An arginine in a loop of competence protein ComEA, from Oceanospirillales, is met by both chains of the antibody Fv considered here, making it a useful landmark for the site. All the structures and outcomes that follow are computational predictions, judged at the interface rather than measured.

The target, possibly a single domain of the protein: MIKHFFTALLVLILSTSSMAFAEGKSAKININTASAKTLDKELKYVGETIAKRIVEYRRKHGNFSSIEELSNVRGIGKKVVEANKKNVVVQ

The starting Fv: VH: QVQLVQSGAEVKKPGSSVKVSCKASGGSSIYYGISWVRQAPGQGLEYLGEVKPLTGITNYNKKFKGRVTITADKSTSTAYMELSSLRSEDTAVYYCARDNGDSDRYSIVMAYWGQGTMVTVSS VL: DVVMTQSPLSLPVTLGQPASISCRSSQSLTDSDDNTYLNWFQQRPGQSPRRLIYKASERDSGVPDRFSGSGSGTDFTLKISRVEAEDVGVYYCMQDISDPITFGQGTKLEIK

Here is the predicted structure of the unmutated complex.
């Protein structure tokens, strides 16, 4: 039962981090499922044109495998990736 | 200072293929795309496509119907453009161009240009 | 494809006088966030193209301030306030809002 004890402790630590995140911050944006409208609204330095490109990119090439892959979208450079890195997830 | 150096001029027969290289030096970034543009003698500029060095993802002008293949080798900072099934109307100067960053945010297209590679297709 | 139409195609100018080049697009290059995806390039005789202007009006580094870009939507202008001998060449507008990237036909600027 040591495995379940450490699993429970790890879950508690992660739950505490999630609670702090939920209390102080918006939920992270999933770039593989979010609509163009959500991407436009929620991503820093991403407007209508770039948001539509993100959606088209994943339709054409499949889901993003990393946040850094956003730079494959025309108009997204290193600084846009860094500005959104903490607010974005890939699934 | 970013410099793009292309491979030398080529003379090809119709139906063959050509592969042009573009080596970046003086600064590199895997975050900026490399585009290929051609210019037939006395004519304007025509976009062929681009590659993103980070993943090798490409975007092609559909006009070329799969005749163009663009690749990148990150280890050598070199992009390649191959055009197959050559025709006389493919005679042109072929340029590579690399994007740069806006100081704050964006990649901005075609900031740095290679010297061009003349490709002549004749029988 | 987005069609880019330049006017005039040939532009003879007296040295020291202003020059103006028009570019029109078949669809808006300005999005709802007021970002504009229009670029200007200069190609001097025997040389590779050089980017002059991006985002319709932003001058690239090292481009003289006698060059200015303006416009939004479908209508754009490149102006040279006083033409110098080194300004001879062909000027291209280009859109990067929609795939494929497309260029105008070019405007050949000559000293008369």
């Amino acid at each position: 039962m040591i495995k379940h004890f450490f699993t429970a402790l790890l879950v508690l630590i992660l739950s505490t981090s999630s609670m702090a995140f939920a209390e102080g911050k918006s939920a992270k944006i999933n770039i593989n499922t979010a609509s163009a409208k959500t991407l436009d609204k929620e991503l820093k330095y991403v407007g209508e044109t770039i948001a539509k490109r993100i959606v088209e990119y994943r339709r054409k090439h499949g889901n993003f495998s990393s946040i850094e892959e956003l730079s494959n979208v025309r108009g997204i450079g290193k600084k846009v990736v860094e500005a959104n890195k903490k607010n974005v997830v890939v699934q | 200072q970013v410099q793009l150096v292309q491979s030398g001029a080529e003379v090809k027969k119709p139906g063959s293929s050509v592969k042009v290289s573009c080596k970046a030096s003086g600064g590199s970034s895997i975050y900026y795309g490399i585009s290929w543009v051609r210019q037939a003698p006395g004519q304007g500029l025509e976009y062929l496509g681009e590659v993103k060095p980070l993943t090798g993802i490409t975007n092609y002008n559909k006009k070329f119907k799969g005749r163009v293949t663009i690749t990148a080798d990150k280890s050598t900072s070199t992009a390649y453009m191959e055009l197959s099934s050559l025709r006389s109307e493919d005679t042109a100067v072929y340029y590579c161009a690399r994007d740069n960053g806006d100081s704050d945010r964006y990649s901005i297209v075609m900031a740095y240009w290679g010297q061009g590679t003349m490709v002549t297709v004749s029988s | 494809d987005v069609v880019m139409t330049q006017s005039p195609l040939s532009l003879p100018v007296t040295l020291g006088q202003p020059a103006s080049i028009s570019c029109r697009s078949s669809q808006s290059l300005t999005d709802s966030d007021d970002n504009t995806y229009l670029n200007w390039f200069q190609q001097r005789p025997g040389q590779s193209p050089r980017r002059l202007i991006y985002k319709a009006s932003e001058r690239d580094s090292g481009v003289p301030d006698r060059f200015s870009g303006s416009g939004s939507g479908t209508d754009f202008t490149l102006k040279i306030s006083r033409v110098e001998a080194e300004d001879v060449g062909v000027y291209y507008c280009m859109q990067d809002i929609s795939d494929p990237i497309t260029f105008g036909q070019g405007t050949k600027l000559e000293i008369k």

Numbering is sequential along each chain, with no antibody scheme applied. The arginine is target R74, which forms salt bridges with heavy-chain E50 and light-chain D99 and lies against heavy-chain V109 and light-chain I101. Elsewhere, the light chain covers the target's E48, T49 and R53, while the heavy chain reaches its Y45, Y57, H61, N72 and K78.

The binder bearing light-chain D33Y is predicted to stick to the target far worse than the starting design. In CDR-L1, the aspartate rests against target G47 and hydrogen-bonds to the backbone of E48. The tyrosine variant cannot be placed reliably, so we can only infer that a ring is too bulky this close to the target's main chain.

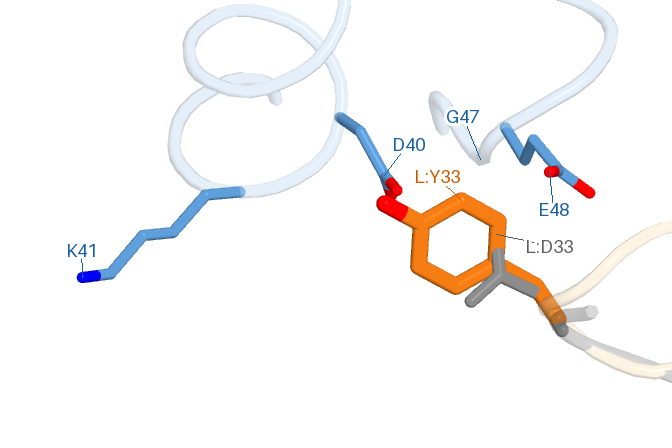
Light-chain D33Y is laid onto the earlier pose near target D40, K41, G47 and E48, with the old side chain gray, the new one orange and target residues blue. In every panel, a dashed line is a polar contact in that particular model; only those that persist from model to model count as bonds in the text.

Computed against the starting design, light-chain D33N comes out flat for binding. Asparagine keeps the contacts with target G47 and E48 while removing a negative charge near D40. That suggests size and hydrogen bonding matter more here than the apparent repulsion. The starting design remains the current lead.

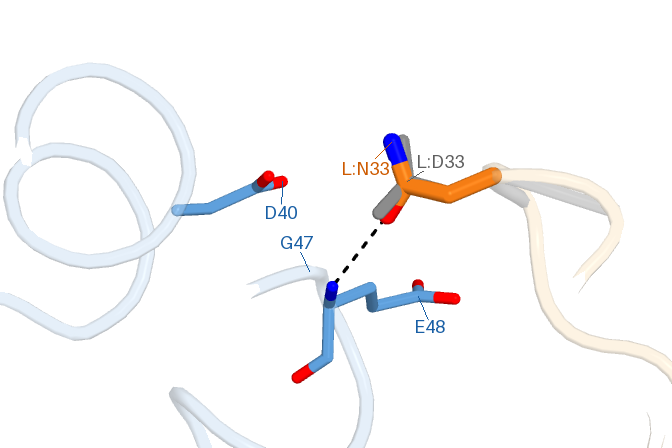
Light-chain D33N is shown with target D40, G47 and E48.

For this binder, heavy-chain K52H is predicted to be binding-neutral. Like the lysine, this CDR-H2 histidine lies against target N72, and it adds a hydrogen bond to it. However, heavy-chain T55 loses its own bond to N72, so the changes may cancel. The lysine stays.

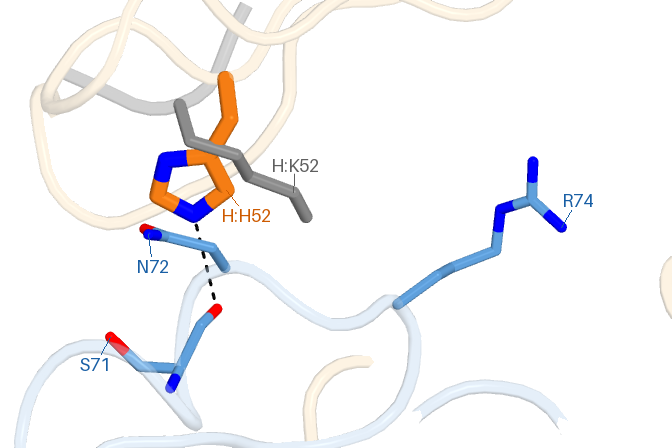
Heavy-chain K52H is shown with target S71, N72 and R74.

Variant heavy-chain R105D has higher predicted affinity than the current lead and takes its place. The CDR-H3 arginine leans on target Y45, whereas the aspartate has no lasting partner. Contacts appear elsewhere, between heavy-chain Y31 and target E68 and between heavy-chain T55 and target E69. The charge reversal may suit a surface carrying K78 and K79, or let the loops settle differently, but no direct contact explains the gain.

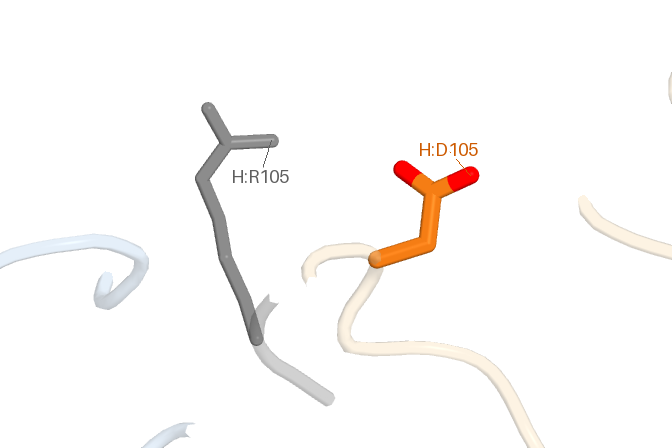
Heavy-chain R105D is shown with the old binder laid onto the new pose and no target residue close enough to draw.

The binder bearing heavy-chain D104I is expected to hold the target better than the current lead. The aspartate only grazes target K79, while isoleucine packs against Y45. Along the same loop, heavy-chain Y106 now meets target I50 and heavy-chain I108 meets target G75. A hydrophobic side chain on the tyrosine probably helps seat CDR-H3, and the mutation is carried forward.

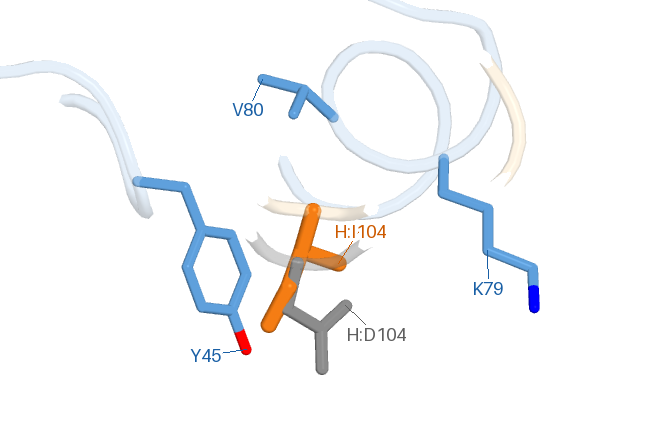
Heavy-chain D104I is shown with target Y45, K79 and V80.

Computed against the current lead, heavy-chain K52Y+I57V is positive for binding, and both mutations are kept. The partners are unchanged: tyrosine covers target N72, and valine sits against target Y57 and H61. A flat ring may fit the asparagine's amide better, or the smaller valine may nest more easily against the aromatic pair, but their contributions cannot be separated.

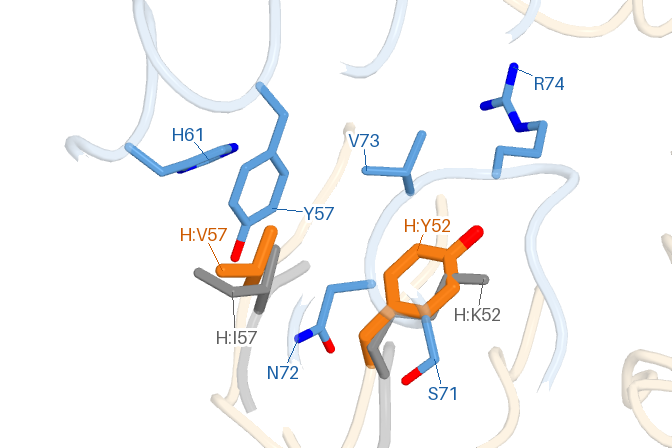
Heavy-chain K52Y+I57V is shown with target Y57, H61 and S71 through R74.

Light-chain I101Y is predicted to hinder binding severely. Both side chains touch target R74 from CDR-L3, but with tyrosine present, heavy-chain V109 loses that arginine and heavy-chain L54 comes away from target E68. The larger ring probably crowds the space where the two chains meet around R74. Isoleucine stays.

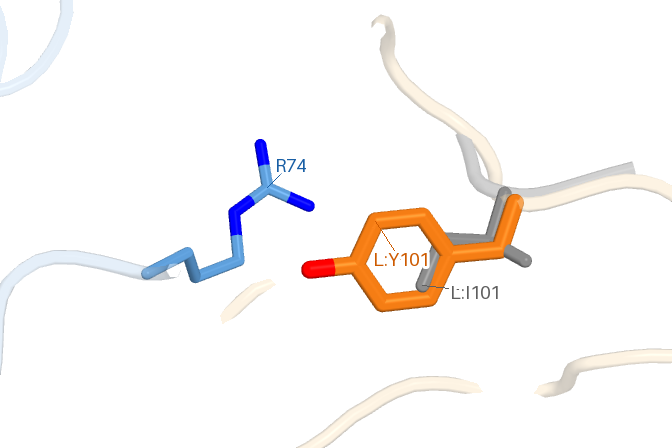
Light-chain I101Y is shown with target R74.

Variant heavy-chain Y52G+G101Y has far lower predicted affinity than the current lead and is dropped. Glycine at 52 gives up target N72, and heavy-chain Y47 loses its hydrogen bond to target R74. At 101, the original glycine pairs backbone to backbone with target K78 and K79; tyrosine touches G77 but keeps only the bond to K78. Lost packing, a strained backbone or both could be responsible.

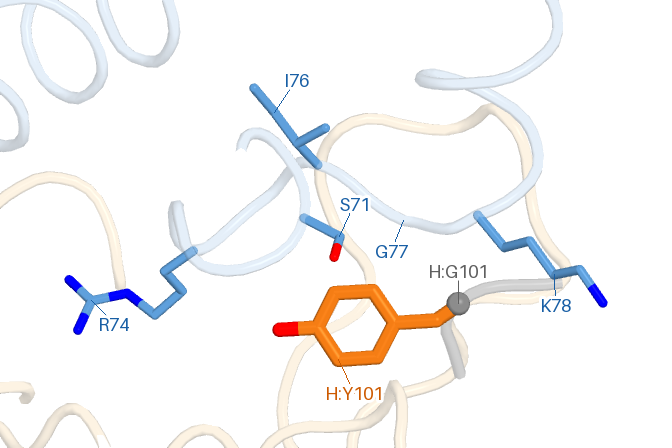
Heavy-chain G101Y is shown with target S71, R74, I76, G77 and K78.

The binder bearing heavy-chain I108S is predicted to stick about as well as the current lead, which is retained. Serine only brushes target G75, where isoleucine makes fuller contact, and the backbone bond from heavy-chain G101 to target K79 disappears. Neither contact seems to contribute much.

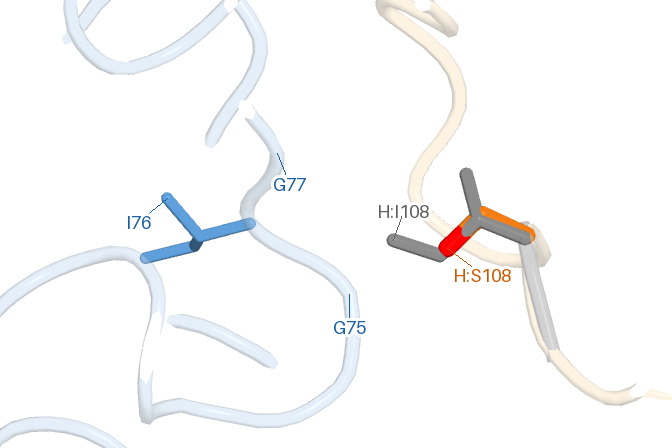
Heavy-chain I108S is shown with target G75, I76 and G77.

Computed against the current lead, light-chain I97S is negative for binding and is set aside. The isoleucine's backbone hydrogen-bonds to target R53, whereas serine only skims T49 and R53. Serine has the same backbone atoms, so the branched side chain may be what holds this part of CDR-L3 in position.

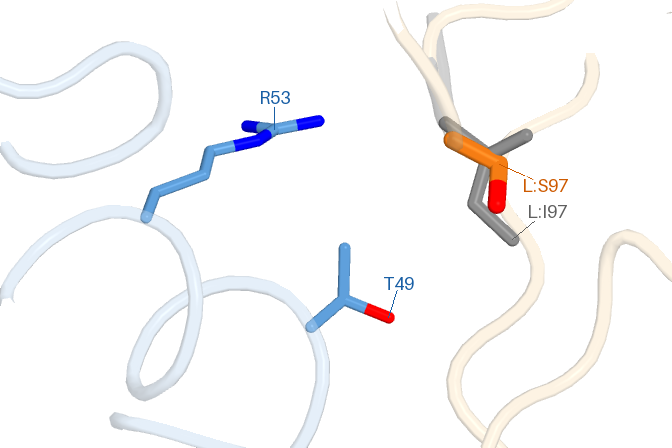
Light-chain I97S is shown with target T49 and R53.

For this binder, heavy-chain E50Y+T58H hinders predicted binding and is not kept. Tyrosine still touches target R74 but cannot replace the glutamate's salt bridge. Histidine at 58 loses the threonine's glancing contact with target K60 and H61. The missing charge pair is the likelier cause, though neither mutation is tested alone.

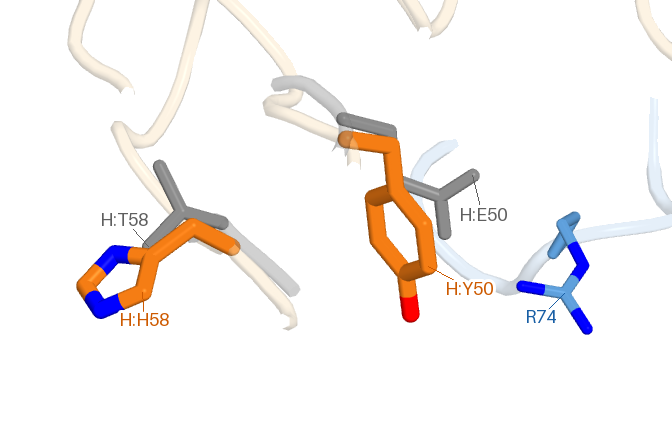
Heavy-chain E50Y+T58H is shown with target R74.

Variant heavy-chain V57W+D102E falls far below the current lead in predicted affinity. Tryptophan keeps the valine's contacts with target Y57 and H61 and even adds a hydrogen bond to H61, while either acid at 102 hardly reaches target K79. Heavy-chain L54 leaves target E68, perhaps because the indole displaces CDR-H2, but the contacts do not explain so large a loss. Neither mutation is kept.

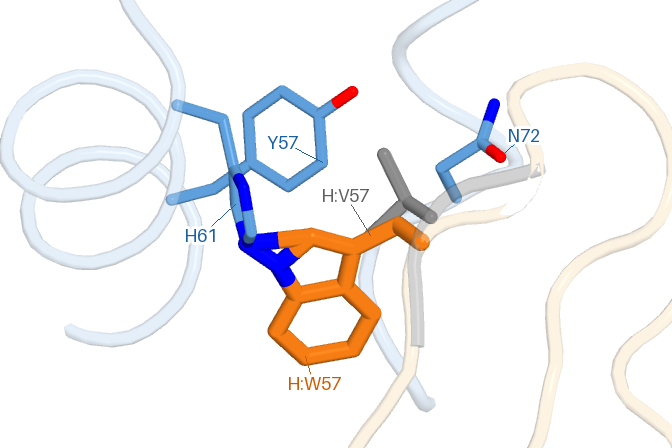
Heavy-chain V57W is shown with target Y57, H61 and N72.

The binder bearing light-chain A56V is expected to bind about as well as the current lead. Neither residue engages the target from this CDR-L2 position, which probably explains the indifference. Alanine stays.

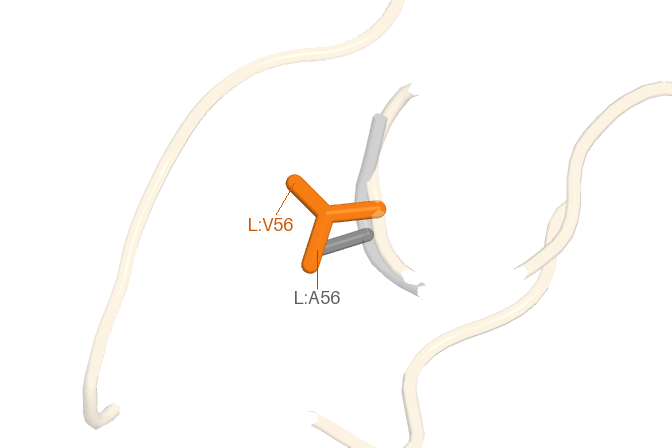
Light-chain A56V is shown with no target residue close enough to draw.

Computed against the current lead, heavy-chain N59R + light-chain D31E is strongly negative for binding and is dropped. The asparagine lightly touches target K60 and R74, while the aspartate hydrogen-bonds to the side chain and backbone of target T49, close to E48. The variant has no dependable pose from which to read new contacts. Arginine could be repelled by its basic neighbours, and the longer glutamate could spoil the bonds to T49.

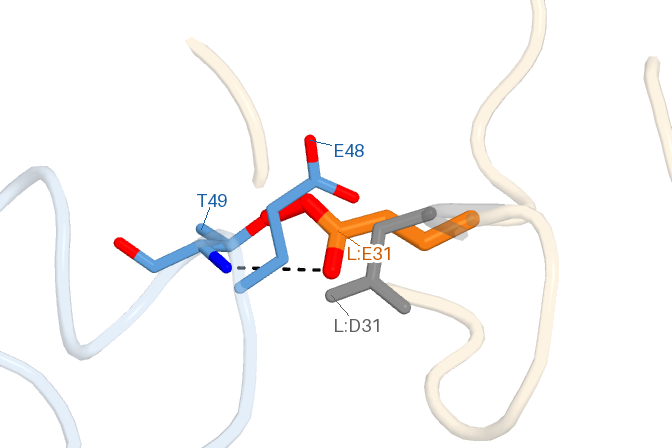
Light-chain D31E is shown with target E48 and T49.

Heavy-chain Y52H+I104D is predicted to hinder binding greatly, so the current lead stands. Histidine keeps the tyrosine's contact with target N72 and adds hydrogen bonds to it and to the S71 backbone, but aspartate abandons target Y45. The bonds from heavy-chain G101 to target K79 and from light-chain I97 to target R53 also go. Reversing the favourable D104I probably accounts for some of the loss; the histidine's share is unknown.

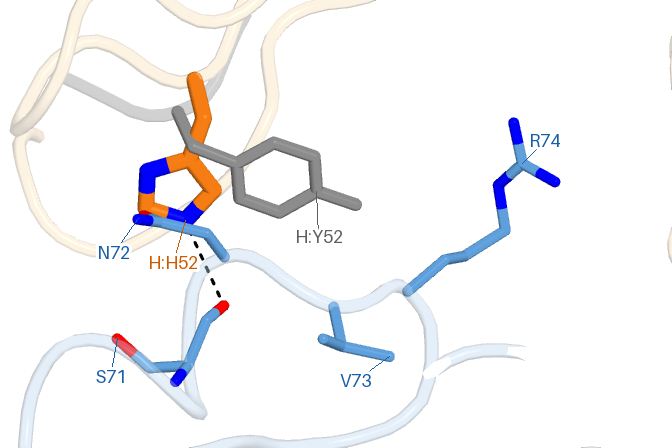
Heavy-chain Y52H is shown with target S71, N72, V73 and R74.

Variant heavy-chain Y106K has far lower modelled affinity than the current lead and is discarded. The tyrosine rests on target I50, whereas lysine finds no stable partner, and heavy-chain L54 again parts from target E68. A flexible, charged side chain is presumably a poor substitute for a ring on this hydrophobic spot.

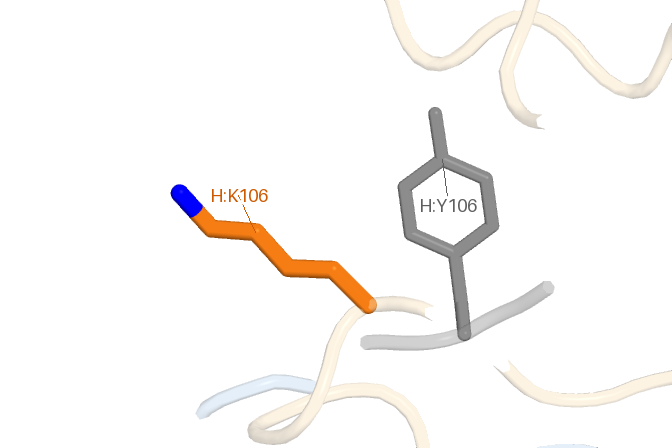
Heavy-chain Y106K is shown with the old binder laid onto the new pose and no target residue close enough to draw.

The binder bearing heavy-chain I104L is predicted to hold the target about as well as the current lead. Leucine keeps target Y45 and also reaches K79 and V80, without evident benefit. Covering Y45 with an aliphatic side chain appears to be enough, and isoleucine stays.

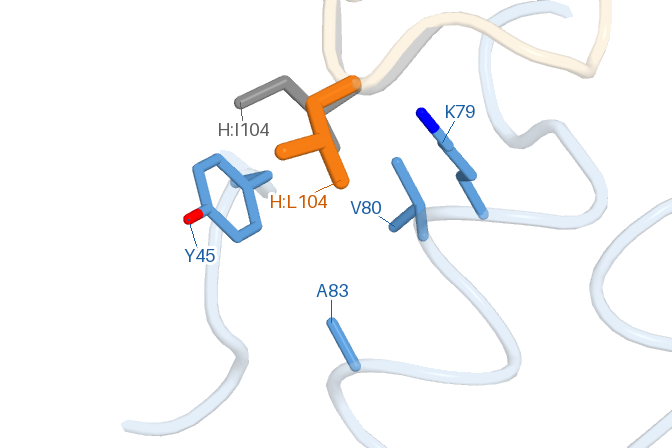
Heavy-chain I104L is shown with target Y45, K79, V80 and A83.

The best design overall carries heavy-chain K52Y+I57V+D104I+R105D and an unchanged light chain. It is predicted to bind far better than the start, with a confidently modelled interface.

Its sequence: VH: QVQLVQSGAEVKKPGSSVKVSCKASGGSSIYYGISWVRQAPGQGLEYLGEVYPLTGVTNYNKKFKGRVTITADKSTSTAYMELSSLRSEDTAVYYCARDNGDSIDYSIVMAYWGQGTMVTVSS VL: DVVMTQSPLSLPVTLGQPASISCRSSQSLTDSDDNTYLNWFQQRPGQSPRRLIYKASERDSGVPDRFSGSGSGTDFTLKISRVEAEDVGVYYCMQDISDPITFGQGTKLEIK

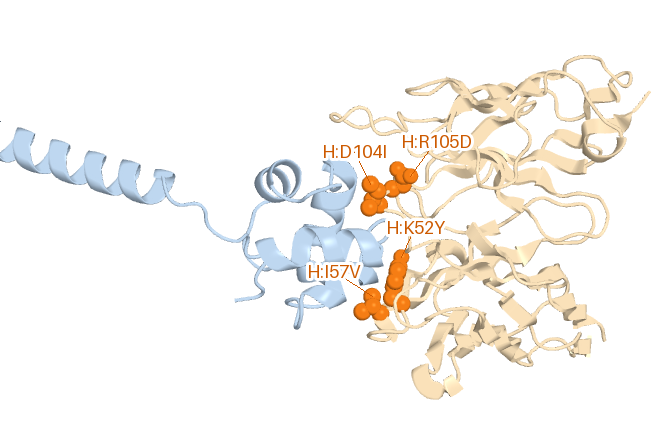
The final complex is shown with the target pale blue, the binder pale orange and the side chains that differ from the start as orange spheres.

The predictions favor a binder that surrounds target R74 with acids and aliphatic side chains: heavy-chain E50 and light-chain D99 for the charge, heavy-chain V109 and light-chain I101 for packing. In CDR-H3, they favor isoleucine or leucine at 104 against target Y45, tyrosine at 106 against target I50, and aspartate over arginine at 105. In CDR-H2, the preferred pairing is tyrosine at 52 on target N72 with valine at 57 on target Y57 and H61. The light chain does best with aspartate or asparagine at 33, by the backbone of target E48, and isoleucine at 97, by target R53.

They argue against tyrosine at light-chain 33 or 101, aspartate at heavy-chain 104 and lysine at heavy-chain 106. Heavy-chain E50 and G101 and light-chain D31 also look worth preserving, though that evidence comes only from paired mutations. Heavy-chain 108 and light-chain 56 tolerate the changes tried. Extra contacts alone are a poor guide on this surface, where a variant can gain hydrogen bonds and still lose predicted affinity.